# A nanobody against a Flavobacterium DUF1842 domain-containing protein

The target sequence: MKGLDFNIKAPLAAVLQASFTVATDTGTIAITDFIPQEQLSTPNNATHVSFRSAFINLDFATGIFDKSYSPISNVLLDQNLITVTLIPEQVPAGSGIQLYLLLIEFYQEVNGIQYSLKSGNYNALNLVEIL

The starting nanobody: QVQLQESGGGLVQAGGSLRLSCAASGTIVSILYMGWYRQAPGKERELVAGILSNGGTVYADSVKGRFTISRDNAKNTVYLQMNSLKPEDTAVYYCAVLAVIYRGGPTIERYWGQGTQVTVSS

Computed backbone of the complex, before any changes:
Amino acid sequence: MKGLDFNIKAPLAAVLQASFTVATDTGTIAITDFIPQEQLSTPNNATHVSFRSAFINLDFATGIFDKSYSPISNVLLDQNLITVTLIPEQVPAGSGIQLYLLLIEFYQEVNGIQYSLKSGNYNALNLVEIL
Amino acid sequence: QVQLQESGGGLVQAGGSLRLSCAASGTIVSILYMGWYRQAPGKERELVAGILSNGGTVYADSVKGRFTISRDNAKNTVYLQMNSLKPEDTAVYYCAVLAVIYRGGPTIERYWGQGTQVTVSS
């Protein structure tokens, strides 16, 4: 299949106003030196956010895919400067296209228990790179 | 649980047109990829067209210029406009979806539809 015309953009600007990097050989996503409360667009009542990376190999010809996730990084939505590094546990198998995803979920903590805010606009998979 | 509902198949004369739809329903966070695949009797399932969440598309060479894939994100629905149909397009057409769902947190899962028959008579 000649000339896949994917013009890959990963427009996180609506949710994340911070720079990040993607290491395409490992699928590692790093968000360096950001302030969560100031550089995330959050739903009302959010107190915490979780980040997770996903690294996918998708074979368009068959529709078969393989995936690998990073551990979840859960952080307080405060004004502290932090770095988040999301390392997938392994490289997904296959010779298809490679998808690199940043998964973001917001939570409200009440009495020490975090409840998902189930906000479709912010709890999202964002395709950040494709090869 | 995600469910896929395919529609729009049928019998058409060569040179005619059909529009397939596949609607995804259930507890879906987002849809990364939607694709159409087809399988004729005695043949392997093959890609027809696919569309990524960023709008990027892919087409099999045999359908380029005749088929158009599109999607409606508000309805979680993918469409395949099939023009200038040929007898060689006769197959069962399957929708495939790669979706983010909640299962103890966001997870990525693939779903297949049950298929819809397209028959093109000469």
């Amino acid at each position: 299949m000649k000339g896949l015309d994917f013009n890959i953009k990963a427009p996180l600007a609506a949710v994340l106003q911070a720079s990040f990097t993607v290491a395409t050989d490992t699928g590692t996503i790093a968000i360096t030196d950001f302030i969560p409360q100031e550089q995330l667009s959050t739903p009302n009542n959010a107190t915490h956010v979780s980040f997770r990376s996903a690294f996918i190999n998708l074979d368009f010809a068959t529709g078969i895919f393989d995936k690998s996730y990073s551990p979840i990084s859960n952080v307080l939505l405060d004004q502290n400067l932090i770095t988040v590094t999301l390392i997938p546990e392994q490289v997904p198998a296959g010779s298809g296209i490679q998808l690199y995803l940043l998964l973001i979920e917001f939570y409200q903590e009440v009495n020490g228990i975090q409840y998902s805010l189930k906000s479709g606009n912010y709890n999202a998979l964002n395709l950040v790179e494709i090869l | 649980q995600v469910q896929l509902q395919e529609s729009g198949g049928g019998l058409v004369q060569a040179g005619g047109s059909l529009r397939l739809s596949c609607a995804a329903s259930g507890t879906i966070v987002s849809i990364l990829y939607m694709g159409w695949y087809r399988q004729a009797p005695g043949k392997e399932r093959e890609l027809v067209a696919g569309i990524l969440s960023n709008g990027g598309t892919v087409y099999a060479d045999s359908v380029k210029g005749r088929f158009t894939i599109s999607r409606d994100n508000a309805k979680n629905t993918v469409y395949l406009q099939m023009n200038s149909l040929k007898p060689e397009d006769t197959a069962v057409y399957y929708c495939a979806v790669l979706a983010v769902i909640y299962r103890g947190g966001p997870t990525i899962e693939r779903y297949w539809g049950q298929g819809t028959q397209v028959t093109v008579s000469s």

Residues are numbered sequentially along each chain, not by an antibody scheme. Every structure and effect on binding here comes from computation, not experiment.

The site is a largely hydrophobic face of the target's strands and adjoining loops. The binder's Tyr33, Tyr37, Leu47, Leu52 and Val58 surround target Phe60. Its CDR3 loop reaches target Phe65, Tyr69 and Leu125 and forms a salt bridge with target Lys67. Each mutant is compared with the incumbent, the best design so far, which is initially the starting nanobody.

## Y33D + N54K + T57R

At first pass, Y33D + N54K + T57R seems to hurt predicted binding. In CDR1, Tyr33 lies against target Leu58 and Phe60, which aspartate hardly reaches. Trading a ring for a charge beside these greasy residues is the likely cost. In CDR2, Lys54 still touches target Ile8, and Arg57 finds no partner.

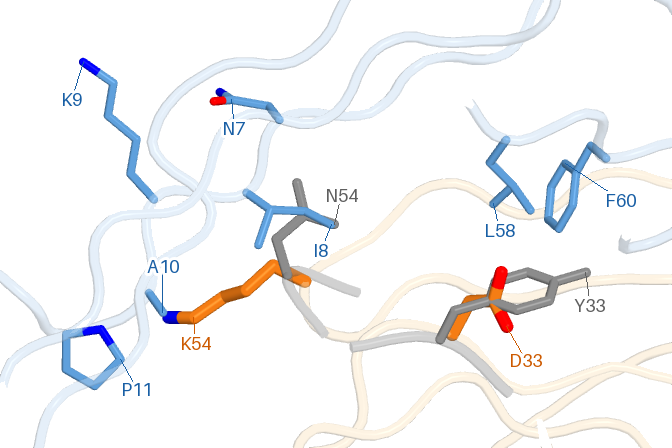
N54K and Y33D near target Ile8, Leu58 and Phe60, with old side chains gray, new ones orange and target residues blue. The close-ups each come from a single predicted structure, whose polar contacts are dashed; the text follows the consensus of the predictions, so the two can differ.

## L52W + V100F + I108F

The predicted effect of L52W + V100F + I108F is detrimental. Each ring reaches new target residues, including Ile97, Leu103 and Leu101 respectively. However, the binder shifts, and its Val58 leaves target Phe60. The added bulk may disturb the existing fit.

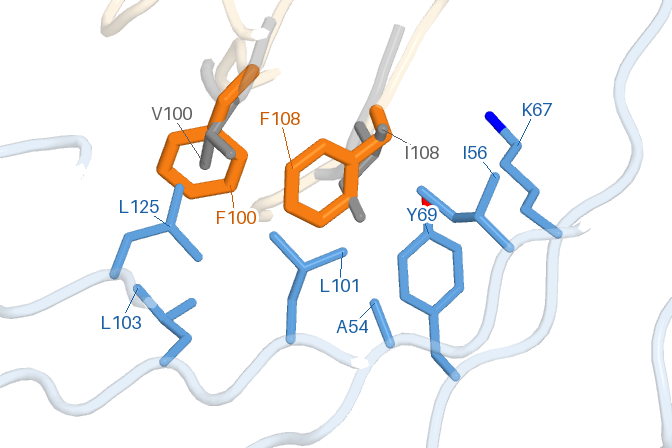
I108F and V100F with target Ile56, Tyr69, Leu101, Leu103 and Leu125.

## N54E + G56N + V58I

With N54E + G56N + V58I, modelled binding suffers. Glu54 trades target Ile8 for Met1, Asn56 makes no lasting contact, and Ile58 stays on target Phe60. These small CDR2 differences offer no clear explanation.

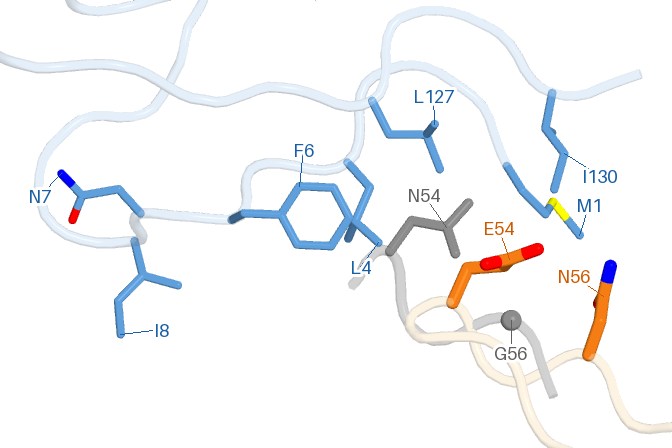
N54E and G56N near target Met1, Phe6 and Ile8.

## S53N + L98V + G105S

The S53N + L98V + G105S mutant is expected to bind less tightly than the incumbent. Asn53 gains target Phe6, while Ser105 only brushes the surface. In CDR3, shortening Leu98 to valine loses target Phe65, plausibly leaving a hydrophobic gap.

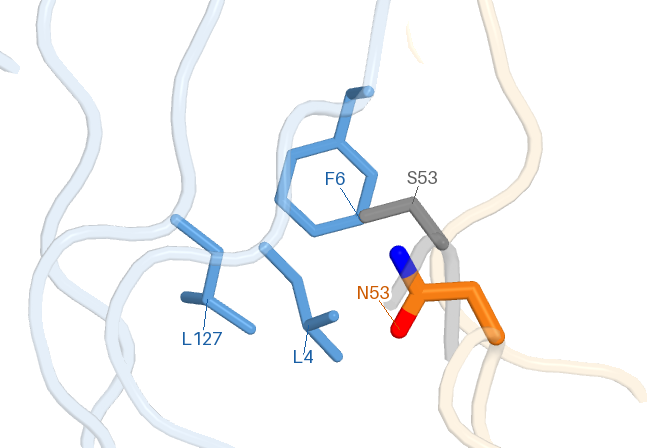
S53N beside target Leu4, Phe6 and Leu127.

## L98W + Y102K + R110Q

L98W + Y102K + R110Q appears to weaken predicted binding. Lys102 forms a salt bridge with target Glu105, and Gln110 preserves arginine's contacts. Trp98 adds target Leu58 and Gly63, but the binder moves and its Tyr33 loses Leu58, suggesting crowding.

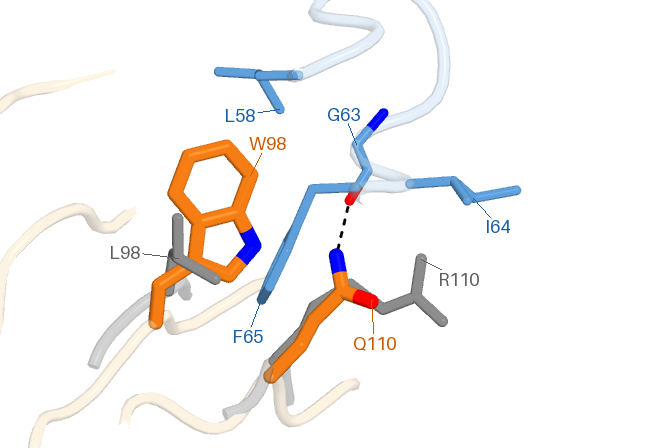
L98W and R110Q with target Leu58, Gly63 and Phe65.

## Y102R + T107V + I108V

The computed effect of Y102R + T107V + I108V is roughly neutral. Arg102 gives up a hydrogen bond to target Asn123 and pairs with target Glu105. Val107 takes up packing against target Tyr69 as Val108 relinquishes it. Position 108's backbone hydrogen bonds to target Lys67 and Tyr69 survive, since they need no particular side chain.

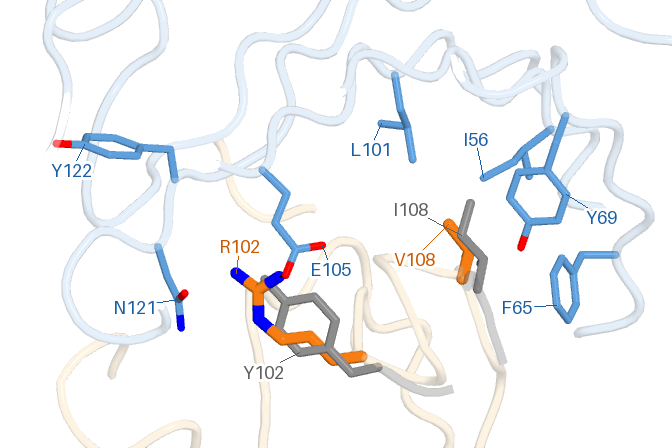
I108V and Y102R near target Ile56, Phe65, Tyr69 and Glu105.

## S53D + P106L + R110M

With S53D + P106L + R110M, predicted binding improves greatly, and this mutant becomes the incumbent. Asp53 forms a salt bridge with target Lys9, to which the binder's Ser30 now hydrogen-bonds. Leu106 rests on target Leu103, which proline only grazed. Met110 loses arginine's hydrogen bond but lays an uncharged chain across target Gly63 and Phe65. All three are chemically sensible, and their shares cannot be separated.

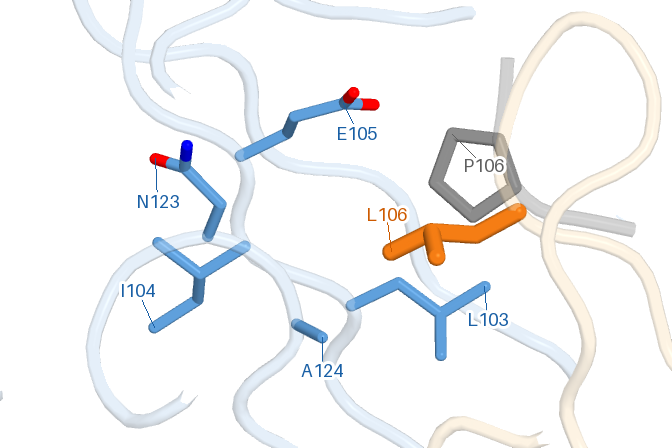
P106L beside target Leu103 and Glu105.

## V29H + E109Q + M110Y

The V29H + E109Q + M110Y mutant is expected to bind far less tightly. Gln109 reduces the salt bridge with target Lys67 to a hydrogen bond. Tyr110 reaches target Leu58, while the binder shifts and its Tyr33 loses that residue. Lost charge pairing and added bulk may both matter, whereas His29 has no stable contact.

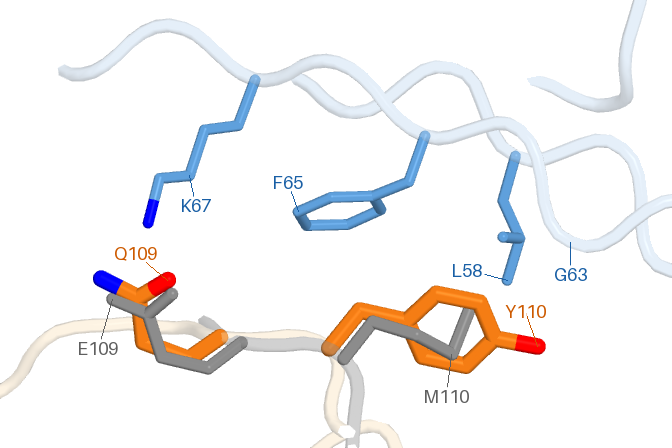
M110Y and E109Q with target Leu58, Gly63, Phe65 and Lys67.

## D53N + N54M + Y102N

D53N + N54M + Y102N seems to hurt modelled binding. None of the new side chains holds onto the target. The pose changes, and both links to target Lys9 disappear along with Tyr102's contact with target Glu105.

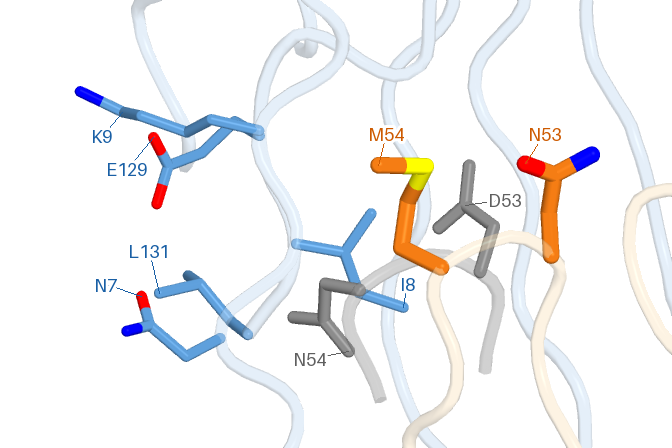
N54M and D53N near target Asn7, Lys9 and Glu129.

## V29L + E109M + M110Y

The predicted effect of V29L + E109M + M110Y is strongly detrimental. Methionine cannot pair with target Lys67, and Leu29 has no partner. Tyr110 hydrogen-bonds to the backbone of target Gly63, while the binder's Tyr37 loses its own bond there. The same three positions change together again, so blame remains shared.

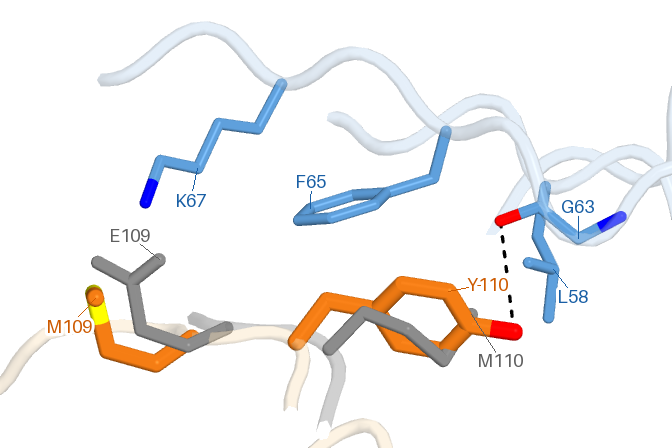
M110Y and E109M with target Gly63, Phe65 and Lys67.

## S30R + V58I + M110I

With S30R + V58I + M110I, computed binding suffers. Both isoleucines keep their predecessors' partners, but Arg30 loses serine's hydrogen bond to target Lys9, and the Asp53 salt bridge goes too. A positive charge may be unwelcome beside that lysine.

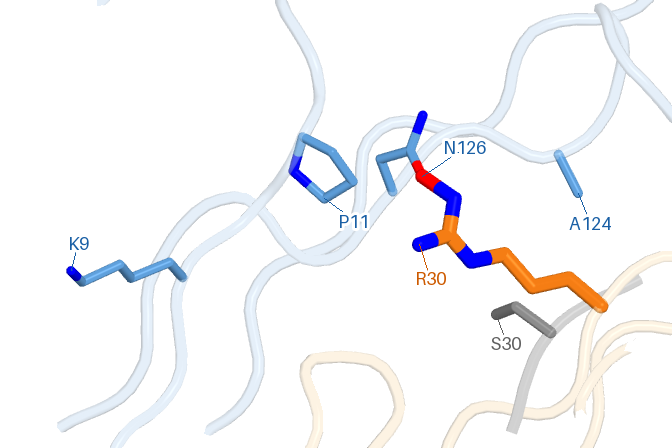
S30R near target Lys9, Ala124 and Asn126.

## Y33M + N54Y + L106I

The Y33M + N54Y + L106I mutant is predicted to bind less tightly. Met33 retains target Leu58 and Phe60, Ile106 retains target Leu103, and Tyr54 gains packing and a hydrogen bond at target Leu127. Both links to target Lys9 vanish, though a poorer fit at the retained contacts could also contribute.

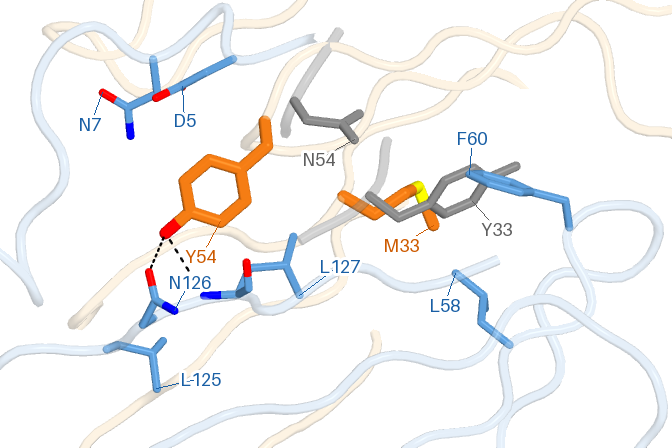
N54Y and Y33M with target Leu58, Phe60 and Leu127.

## L32F + Y102L + G105L

L32F + Y102L + G105L appears to hurt predicted binding severely. Phe32 still meets target Leu101, Leu102 moves from target Glu105 to Lys118, and Leu105 reaches target Ile72. The target Lys9 links are lost. Replacing glycine may strain CDR3, but the contacts leave the size of the drop unexplained.

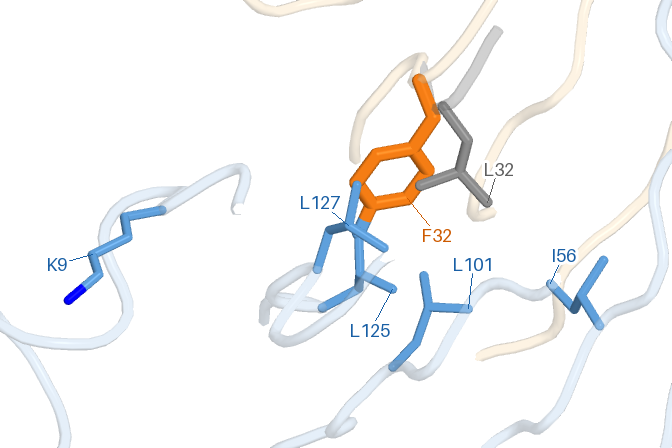
L32F among target Ile56, Leu101, Leu125 and Leu127.

## V29L + L32F + L106K

The modelled effect of V29L + L32F + L106K is strongly unfavorable. Lys106 keeps target Leu103 and pairs with target Glu105, Phe32 adds target Leu99, and Leu29 stays unengaged. Yet the binder shifts, loosening Tyr33 and Tyr37. Both Phe32 mutants fare badly, hinting that a ring fits poorly there.

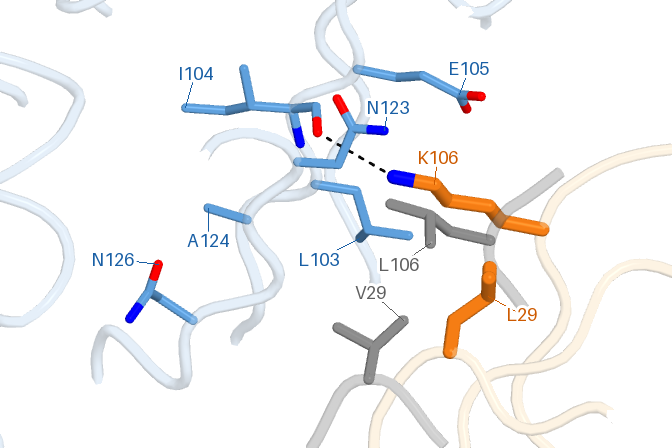
L106K and V29L near target Leu103, Glu105 and Asn123.

## D53K + I101V + T107V

With D53K + I101V + T107V, predicted binding is essentially unaffected, so the incumbent stays. Neither valine makes firm contact. Lys53 abandons the salt bridge with target Lys9, suggesting that it is dispensable, although the binder's Val100 and Leu106 gain packing that may compensate.

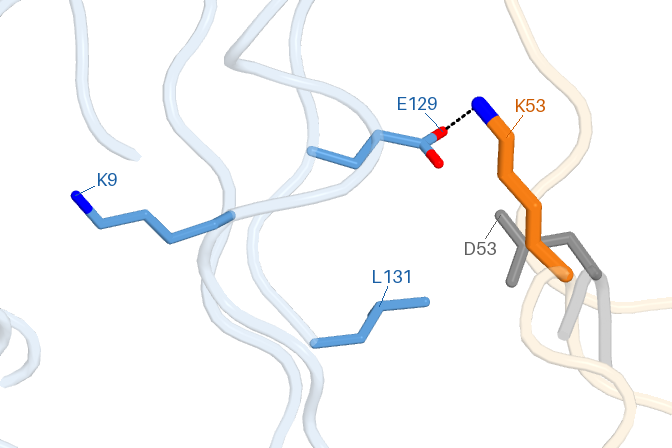
D53K near target Lys9, Glu129 and Leu131.

## V29L + L98Q + L106G

The V29L + L98Q + L106G mutant is expected to bind much less tightly. Gln98 only skims target Phe65, Gly106 has no side chain to cover target Leu103, and Leu29 merely grazes target Asn123. The pose shifts, and stripping hydrophobic cover from CDR3 probably accounts for much of the loss.

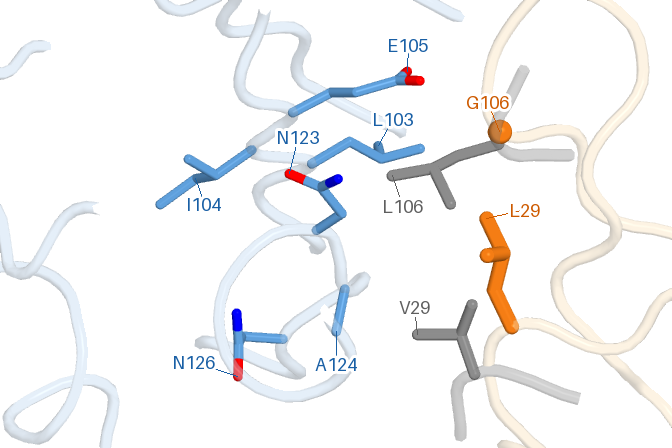
L106G and V29L near target Leu103, Glu105 and Asn123.

## V58T + Y102H + G105A

V58T + Y102H + G105A looks about neutral for predicted binding and is not kept. Thr58, shaped like valine, stays on target Phe60. The binder shifts, His102 loses target Glu105, and the target Lys9 links break. New backbone hydrogen bonds, from Ala105 to target Arg52 and Leu106 to target Tyr69, may offset this.

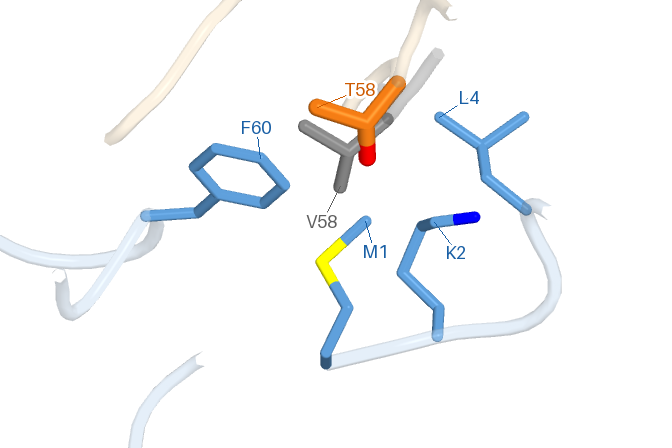
V58T beside target Leu4 and Phe60.

## D53R + G55D + R103T

The computed effect of D53R + G55D + R103T is favorable, making this the incumbent. Arg53 leaves target Lys9 to lie against target Phe6 and hydrogen-bond to the backbone of target Asp5, a good use of a long chain with a polar tip. Thr103 touches target Gly120 where arginine had no steady partner, while Asp55 makes no lasting contact. The binder resettles, bringing Ser30, Leu32 and Asn54 against target Phe6, Leu127 and Ile130 respectively, so the gain may be widely shared.

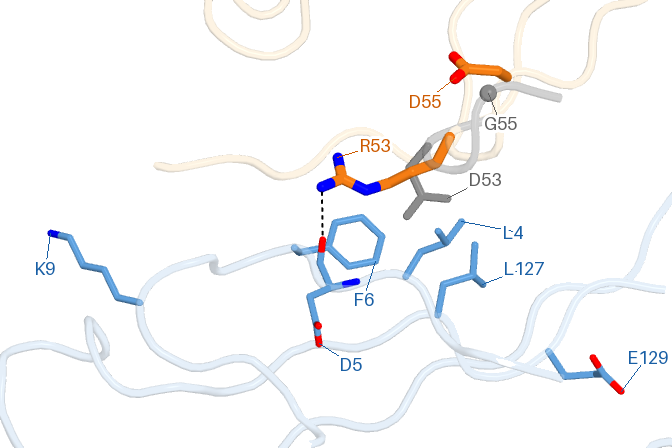
D53R and G55D near target Asp5, Phe6 and Lys9.

## The final design

The best design overall: QVQLQESGGGLVQAGGSLRLSCAASGTIVSILYMGWYRQAPGKERELVAGILRNDGTVYADSVKGRFTISRDNAKNTVYLQMNSLKPEDTAVYYCAVLAVIYTGGLTIEMYWGQGTQVTVSS

It carries S53R + G55D + R103T + P106L + R110M relative to the start. Its predicted binding is far better, and its modelled interface is confident.

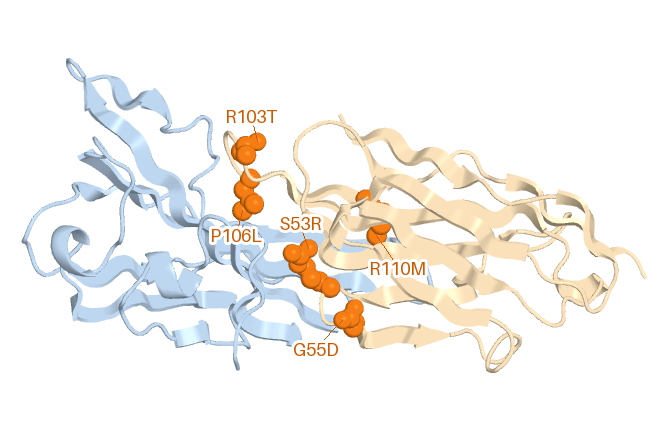
The final complex, with the target pale blue, the binder pale orange and side chains that differ from the start as orange spheres.

## What this target wants

The predictions favor well-fitted hydrophobic cover, though every mutant combines replacements, so single-position preferences are inferences. Target Phe60 is enclosed by the binder's Tyr33, Leu47, Leu52 and Val58, with Tyr37 bonding to its backbone. Medium-sized nonpolar side chains suit the rest of the face: binder Leu98 and Met110 on target Phe65, Leu106 on target Leu103, and Leu32, Val100 and Ile108 on nearby target leucines.

The favored polar anchors are binder Glu109 with target Lys67 and position 108's backbone bonds to target Lys67 and Tyr69. Around target Phe6, the best model uses binder Arg53 and Tyr102, although both positions tolerate some alternatives.

The predictions discourage larger rings at binder positions 32, 52, 98 and 110, small or polar residues at 33, 98 and 106, and losing the charge at 109. Every mutant altering binder Val29 or Asn54 also fares worse, for reasons the contacts leave unclear. Extra contacts tend not to help when they come at the expense of the fit around target Leu58, Phe60 and Gly63.